How can a small helical protein hold on to a surface that is part oily and part charged? This site on CoxG, subunit G of bacterial carbon monoxide dehydrogenase, combines nonpolar side chains, exposed loop backbone and positively charged arginines, spread over helices, loops and a short stretch of strand.

Target sequence: MDIAGSYTFDVPPERVWSLLMDPAVISSCIPGCDTFEATAENSYRAKLTVALAAITGSYDGIVTLSDLVPHTSYRLTAEGKGRPGFVKGSAAITLRTDGATTTVDVAGTVQTGGPIARLGQRLIGGVSKMMMDRFFVSMVEISRAYDRAIADDSARRAKT

Starting binder, an 84-residue miniprotein: SNEEEYKKMNKEELLRAMLKVLDFMEMALESLVVIIKVFIEDVEEDGYATEENLRQFRERVRAFIRTFRELMEEFRFLRRLFLQ

Backbone model:
């Protein structure tokens, strides 16, 4: 089951990369994230609680980042397990820039097993896309807050 | 139960709990949009509403209704504690 998305940030790729690599930022952007803790370099354990109609419940997850090319690309694998079943995803994440603007392209797959697989691939795909969109929309909003804070500080310093 | 934990919270903690429940309600509503969209797409692809399309839709909507009602009840309880 393929999923994809593109998300535009009005900041340079170094800034987007720093957000993508910051566990505190990541955990604040994951819908329903209760905990998000490093277990090793580029490896995290997460606990999620989601209210997604027929997928409602608590899930334990593992997230691993690999093939990191700073400010440019990486790969992600994620696994989630709960009472209704399991979900496994993988994605290639690529940063494209055209100056002060950065576009993050995500291309990946989602697999399900156990009772949850009976919900059908279209619902799983739709919900997975919705979760991915929420993650990146939240991160874009965080990037805008940083941009405003930096601009305000620069204006304040210029007056002194 | 969550109710016993909530009774121990101060105003700031209660507000945070209420905001978290609201986020879950938003998530549930977004998933309802997906349920409806998938149903419409399935009917359009099949050319009519099959019995299986209808069965899946009913089950998914019932799950949403149960989830959303529980979230509403939780929100109302938290609000009562916050406003006491």
């Amino acid at each position: 089951m393929d999923i994809a998305g593109s998300y535009t940030f009005d900041v340079p790729p170094e800034r987007v990369w720093s957000l993508l690599m910051d566990p505190a930022v990541i955990s604040s952007c994951i819908p329903g994230c209760d905990t998000f803790e490093a277990t090793a370099e580029n490896s995290y354990r997460a606990k999620l609680t989601v209210a997604l109609a027929a997928i409602t419940g608590s899930y334990d997850g593992i997230v691993t980042l690999s093939d990191l090319v700073p400010h440019t690309s990486y790969r992600l694998t994620a696994e989630g397990k709960g009472r209704p079943g399991f979900v496994k995803g993988s994605a290639a994440i690529t940063l494209r820039t055209d100056g002060a603007t950065t576009t993050v392209d995500v291309a990946g797959t989602v697999q399900t097993g156990g009772p949850i697989a009976r919900l059908g691939q279209r619902l799983i795909g739709g919900v997975s896309k919705m979760m991915m969109d929420r993650f990146f929309v939240s991160m874009v909003e965080i990037s805008r807050a940083y941009d405003r804070a930096i601009a305000d500080d620069s204006a304040r310093r210029a007056k002194t | 139960s969550n109710e016993e934990e909530y009774k121990k919270m101060n105003k700031e903690e209660l507000l945070r709990a209420m905001l978290k429940v609201l986020d879950f309600m938003e998530m549930a509503l977004e998933s309802l949009v997906v349920i409806i969209k998938v149903f419409i797409e399935d009917v359009e692809e099949d050319g009519y509403a099959t019995e299986e399309n209808l069965r899946q839709f009913r089950e998914r909507v019932r799950a949403f209704i149960r989830t959303f009602r529980e979230l509403m009840e939780e929100f109302r309880f938290l609000r009562r504690l916050f406003l006491q």

All structures and binding effects here are computed estimates that only experiments could confirm. Each design makes one change to the binder and is compared with the running best, initially the starting sequence.

## Design 1: T67W

Does T67W give the target a stronger partner than the running best?

Prediction: No, a weaker one. T67, on binder helix 3, only grazes the target's A51, A53 and T56. With tryptophan there, the complex cannot be modelled with confidence, so its contacts are unknown. The large ring may lack room beside this loop. T67 stays.

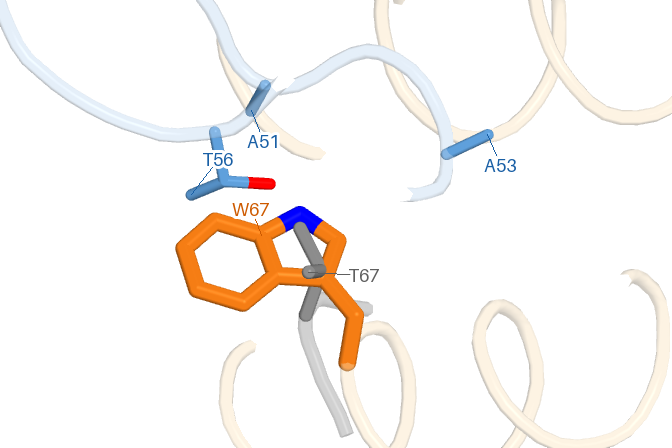
T67W near the target's A51, A53 and T56, with the old side chain gray, the new one orange and target residues blue. These views use one predicted model apiece and draw its polar contacts as dashes; some don't hold up in repeat predictions, and the text doesn't count them.

## Design 2: E41D

Where does E41D belong: stronger binder, weaker binder or no change?

Prediction: Essentially no change. Glutamate and aspartate alike make only glancing contact with the target's R122 from binder helix 2. Shortening a peripheral side chain while keeping its charge seems to matter little. E41 stays.

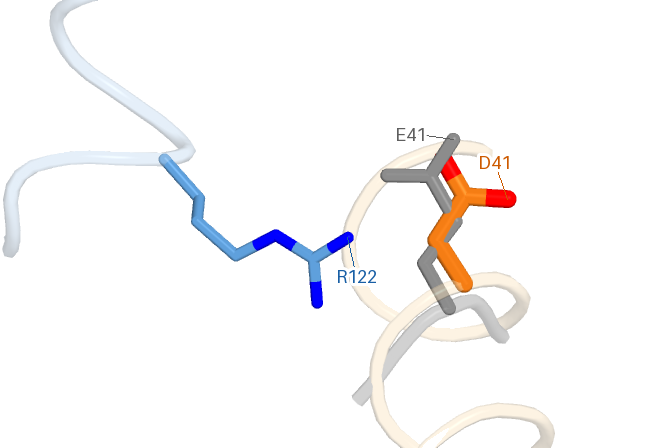
E41D beside the target's R122.

## Design 3: A63Q

True or false: would the A63Q variant outperform the running best in binding?

Prediction: False, the two would roughly tie. A63, on binder helix 3, rests against the target's A54. Glutamine also reaches A53, and the binder's E26 gains a salt bridge to the target's R134, but these additions bring no clear benefit. A63 stays.

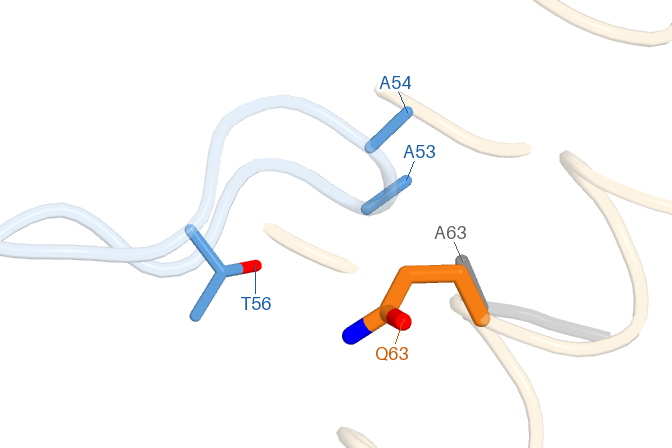
A63Q with the target's A53, A54 and T56.

## Design 4: R60I

Is binding worse or better with R60I?

Prediction: Better. On binder helix 3, R60 hydrogen-bonds to the backbone of the target's L119 and leans on L123. Isoleucine instead makes nonpolar contact with L119. The binder's V38 now meets L123, and its Q56 hydrogen-bonds to the target's R118 backbone. A hydrophobic group plausibly suits these leucines better than a positive charge near the target's arginines. R60I is carried forward.

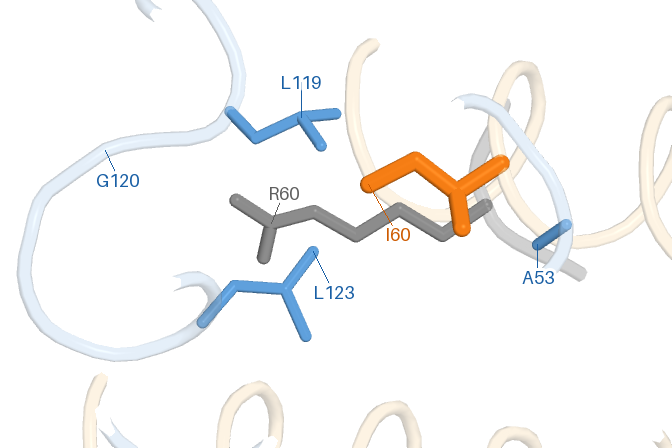
R60I with the target's A53, L119, G120 and L123.

## Design 5: S31F

Could S31F make a stronger partner for the target than the running best?

Prediction: Yes, a much stronger one. Serine, on binder helix 2, touches only the target's L52. Phenylalanine reaches L52, A53, L123, V127 and M130, spanning loop and helix. Nearby contacts shift, with the binder's M27 leaving the target's V50 and L52 for R134. The ring probably fills a hydrophobic hollow that the small, polar serine leaves mostly empty. S31F joins R60I in the running best.

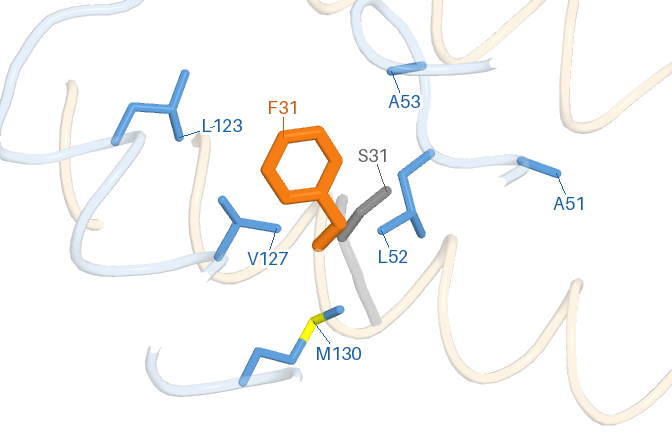
S31F among the target's A51, L52, A53, L123, V127 and M130.

## Design 6: A28K

Which bin fits A28K: stronger binder, weaker binder or no change?

Prediction: Weaker binder. A28, on binder helix 2, lightly brushes the target's A51 and L52. Lysine hydrogen-bonds to the A51 backbone, and the binder's E41 gains a salt bridge to the target's R122. However, the binder's F24 loses the target's G32 and T49, and the bridge from binder K20 to target D34 breaks. The long side chain may unsettle this end of the helix. A28 stays.

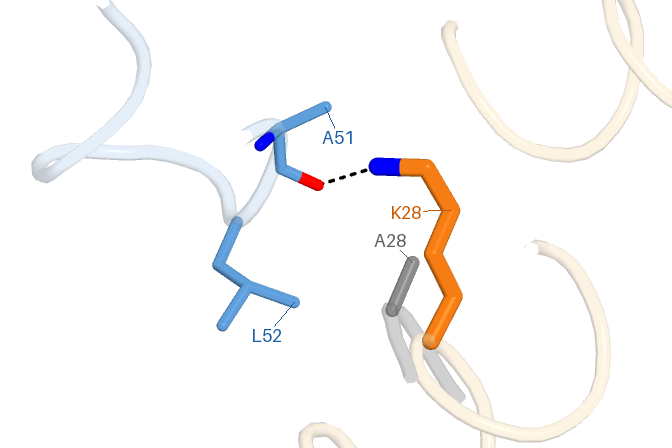
A28K beside the target's A51 and L52.

## Design 7: F24I

True or false: would F24I bind the target better than the running best does?

Prediction: False, it would underperform badly. F24, on binder helix 2, lies against the target's G32, T49 and A51, whereas isoleucine only skims A51. The binder's M27 regains the target's L52, evidently too little compensation. Isoleucine is hydrophobic too, but its shape seems unable to cover this patch. F24 stays.

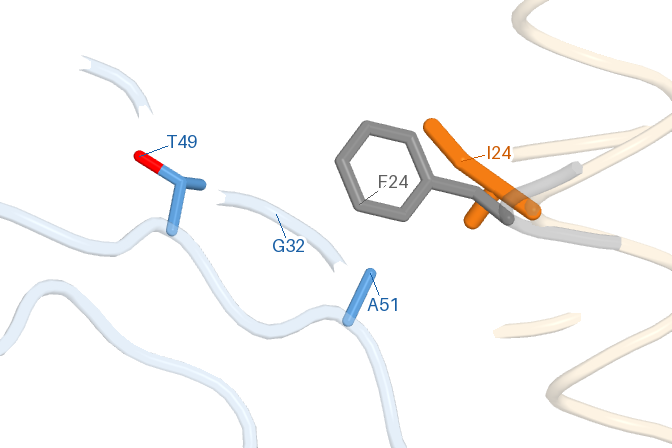
F24I with the target's G32, T49 and A51.

## Design 8: D23E

Does binding get worse or better with D23E?

Prediction: Neither; it is about unchanged. D23, on binder helix 2, has only marginal contact with the target's R134 in the running best, and the longer glutamate keeps no consistent contact. The binder's Q56 also slips off the target's L119. Both interactions appear to contribute little. D23 stays.

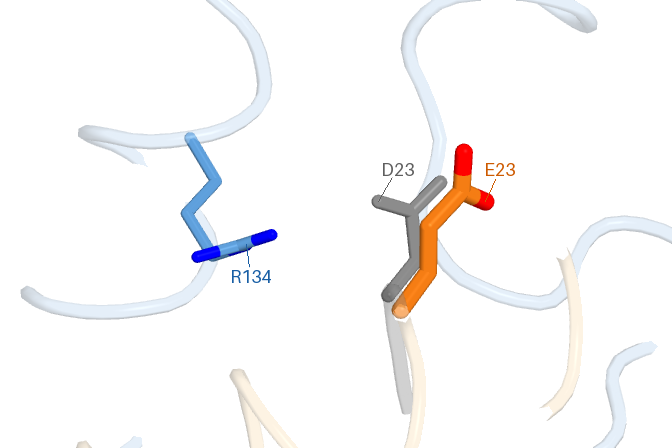
D23E near the target's R134.

## Design 9: A63S

Would the target find a stronger partner in A63S than in the running best?

Prediction: No, a roughly equivalent one. The binder's A63 now sits against the target's A53 and A54. Serine keeps both contacts and adds a hydrogen bond to the A54 backbone. That bond may merely replace one with water, which would fit the similar indifference to glutamine here. A63 stays.

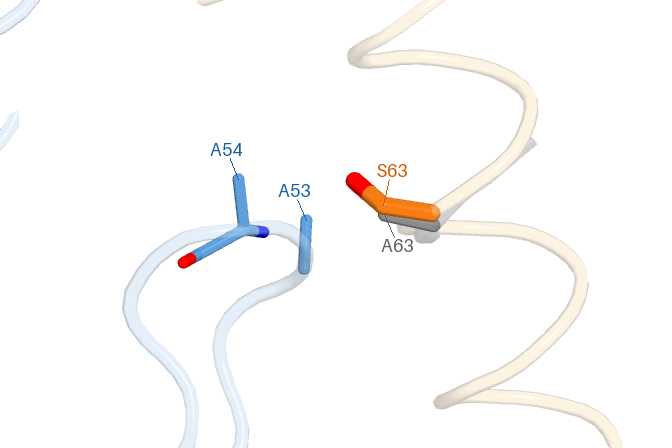
A63S against the target's A53 and A54.

## Design 10: V38T

How would you sort V38T: stronger binder, weaker binder or no change?

Prediction: No real change. V38, on binder helix 2, contacts the target's R122 and L123, and the similarly shaped threonine does the same. The binder's E41 gains a salt bridge to R122 without apparent benefit. This partly polar neighborhood seems to tolerate a hydroxyl. V38 stays.

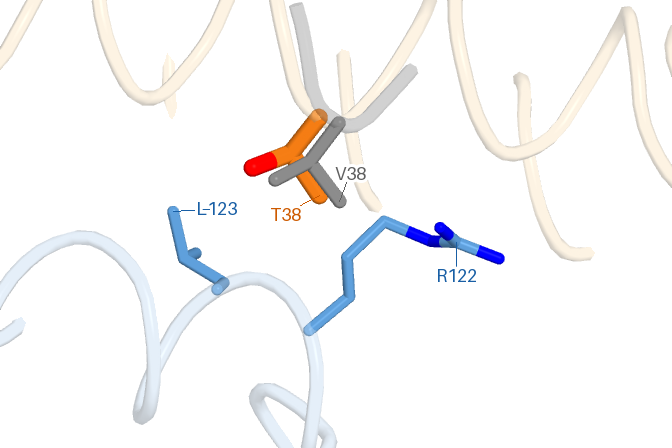
V38T against the target's R122 and L123.

## Design 11: M27W

True or false: would M27W beat the running best at binding the target?

Prediction: False, it would fall far behind. M27, on binder helix 2, meets the target's P31 and R134. Tryptophan keeps these and adds L52 and M131, but the binder's F31 loses the target's L123. The rigid ring may nudge the neighboring phenylalanine out of its best position, so touching more residues need not mean fitting better. M27 stays.

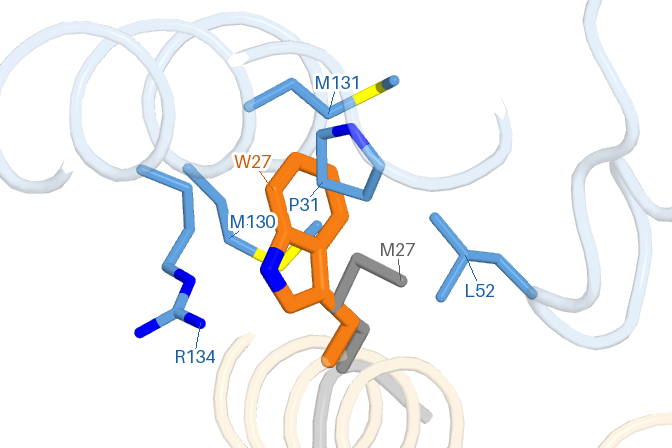
M27W among the target's P31, L52, M130, M131 and R134.

## Design 12: F24L

Is the target bound worse or better with F24L?

Prediction: Better. Leucine keeps phenylalanine's contacts with the target's T49 and A51 and trades G32 for V50. The binder's M27 moves from the target's R134 onto V50, A51 and L52. The binder's E26 loses its salt bridge to R134, and its Q56 leaves the target's L119.

Leucine branches farther from the backbone than isoleucine and is more comfortable in a helix. That may let it cover the patch isoleucine misses while leaving M27 more room than phenylalanine does. F24L is carried forward with R60I+S31F.

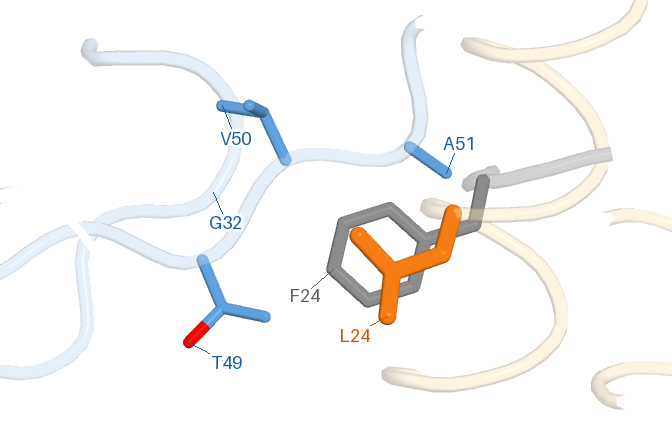
F24L with the target's G32, T49, V50 and A51.

## Design 13: R66E

Does R66E offer the target a stronger partner than the running best?

Prediction: No, a comparable one. Neither arginine nor glutamate keeps any lasting contact with the target from this spot on binder helix 3. The charge reversal is probably too far from the interface to matter. R66 stays.

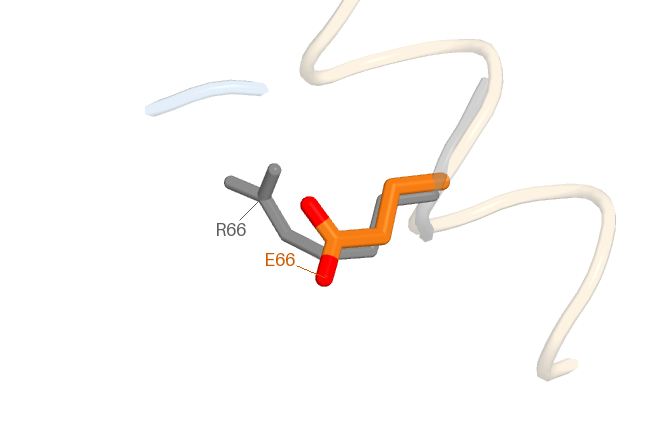
R66E, with no target residue close enough to be drawn.

## Design 14: V38T with L24 present

On the updated running best, is V38T a stronger binder, a weaker binder or no change?

Prediction: Essentially no change. Threonine again preserves valine's contacts with the target's R122 and L123, this time without the extra salt bridge. Shape may count for more than polarity here. V38 stays.

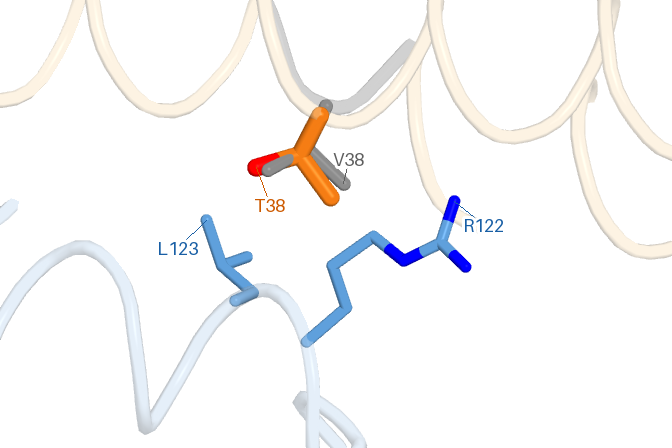
V38T beside the target's R122 and L123.

## Design 15: V34F

True or false: would V34F outdo the running best in binding?

Prediction: False, it would do much worse. V34, on binder helix 2, fits against the target's G126 and M130. Phenylalanine keeps G126 but swaps M130 for L123. On the binder, E41 replaces E45 in bridging to the target's R122 and I35 gains L123, while E30 and A63 lose close contact with the target's R134 and A54, respectively. Glycine lets helices approach closely, and a bulky ring probably wedges them apart. V34 stays.

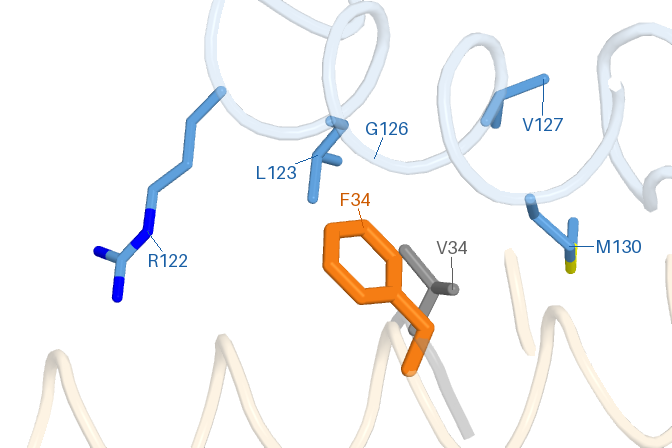
V34F with the target's R122, L123, G126, V127 and M130.

## Design 16: A28K with L24 present

With leucine now at binder position 24, is binding worse or better with A28K?

Prediction: Worse. The binder's A28 nestles against the target's A51, joined by a backbone-to-backbone hydrogen bond. Lysine still bonds to the A51 backbone, but the binder's L24 loses the target's T49, V50 and A51. The binder's E41 gains a bridge to the target's R122 and its M27 reaches R134, without making up the loss. Both lysine designs disturb position 24, suggesting a need for a small neighbor. A28 stays.

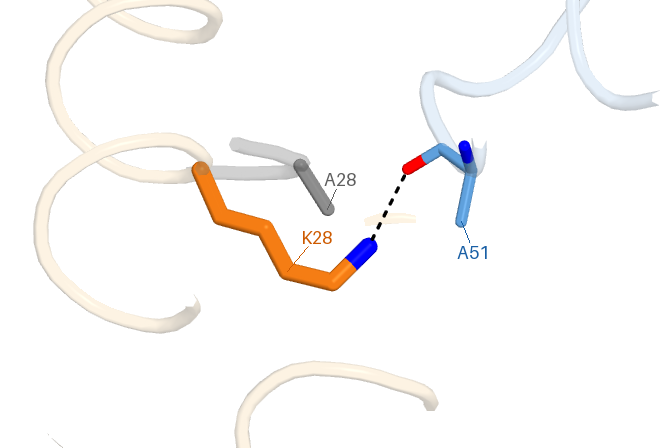
A28K beside the target's A51.

## What the target wants

The best design overall is F24L+S31F+R60I. It is predicted to bind far better than the start, with a confidently modelled interface.

Final sequence: SNEEEYKKMNKEELLRAMLKVLDLMEMALEFLVVIIKVFIEDVEEDGYATEENLRQFREIVRAFIRTFRELMEEFRFLRRLFLQ

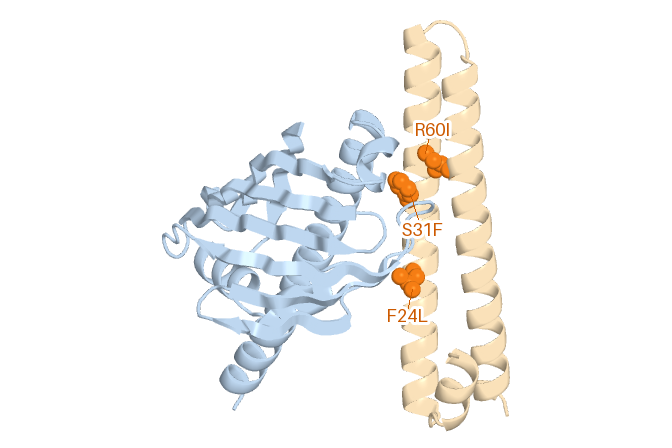
The final complex, with the target pale blue, the binder pale orange and side chains that differ from the start as orange spheres.

The predictions favor a hydrophobic center with carefully matched shapes. The largest gain comes from phenylalanine at binder position 31, which ends up against the target's L52, A53, V127 and M130. Leucine at 24 suits the target's T49, V50 and A51, and isoleucine at 60 suits its L119. Around these, the models prefer the binder's flexible M27 and its compact A28, V34 and T67 to the larger replacements tried.

At the rim, the binder's D23 and E30 pair with the target's R134, and its D42 and E45 with R122, although extra salt bridges bring no evident gain. Binder positions 23, 38, 41, 63 and 66 tolerate the changes tried. The predictions argue against isoleucine at 24, lysine at 28, and large rings at 27, 34 or 67: aromatic bulk seems to help only where the target leaves room for it.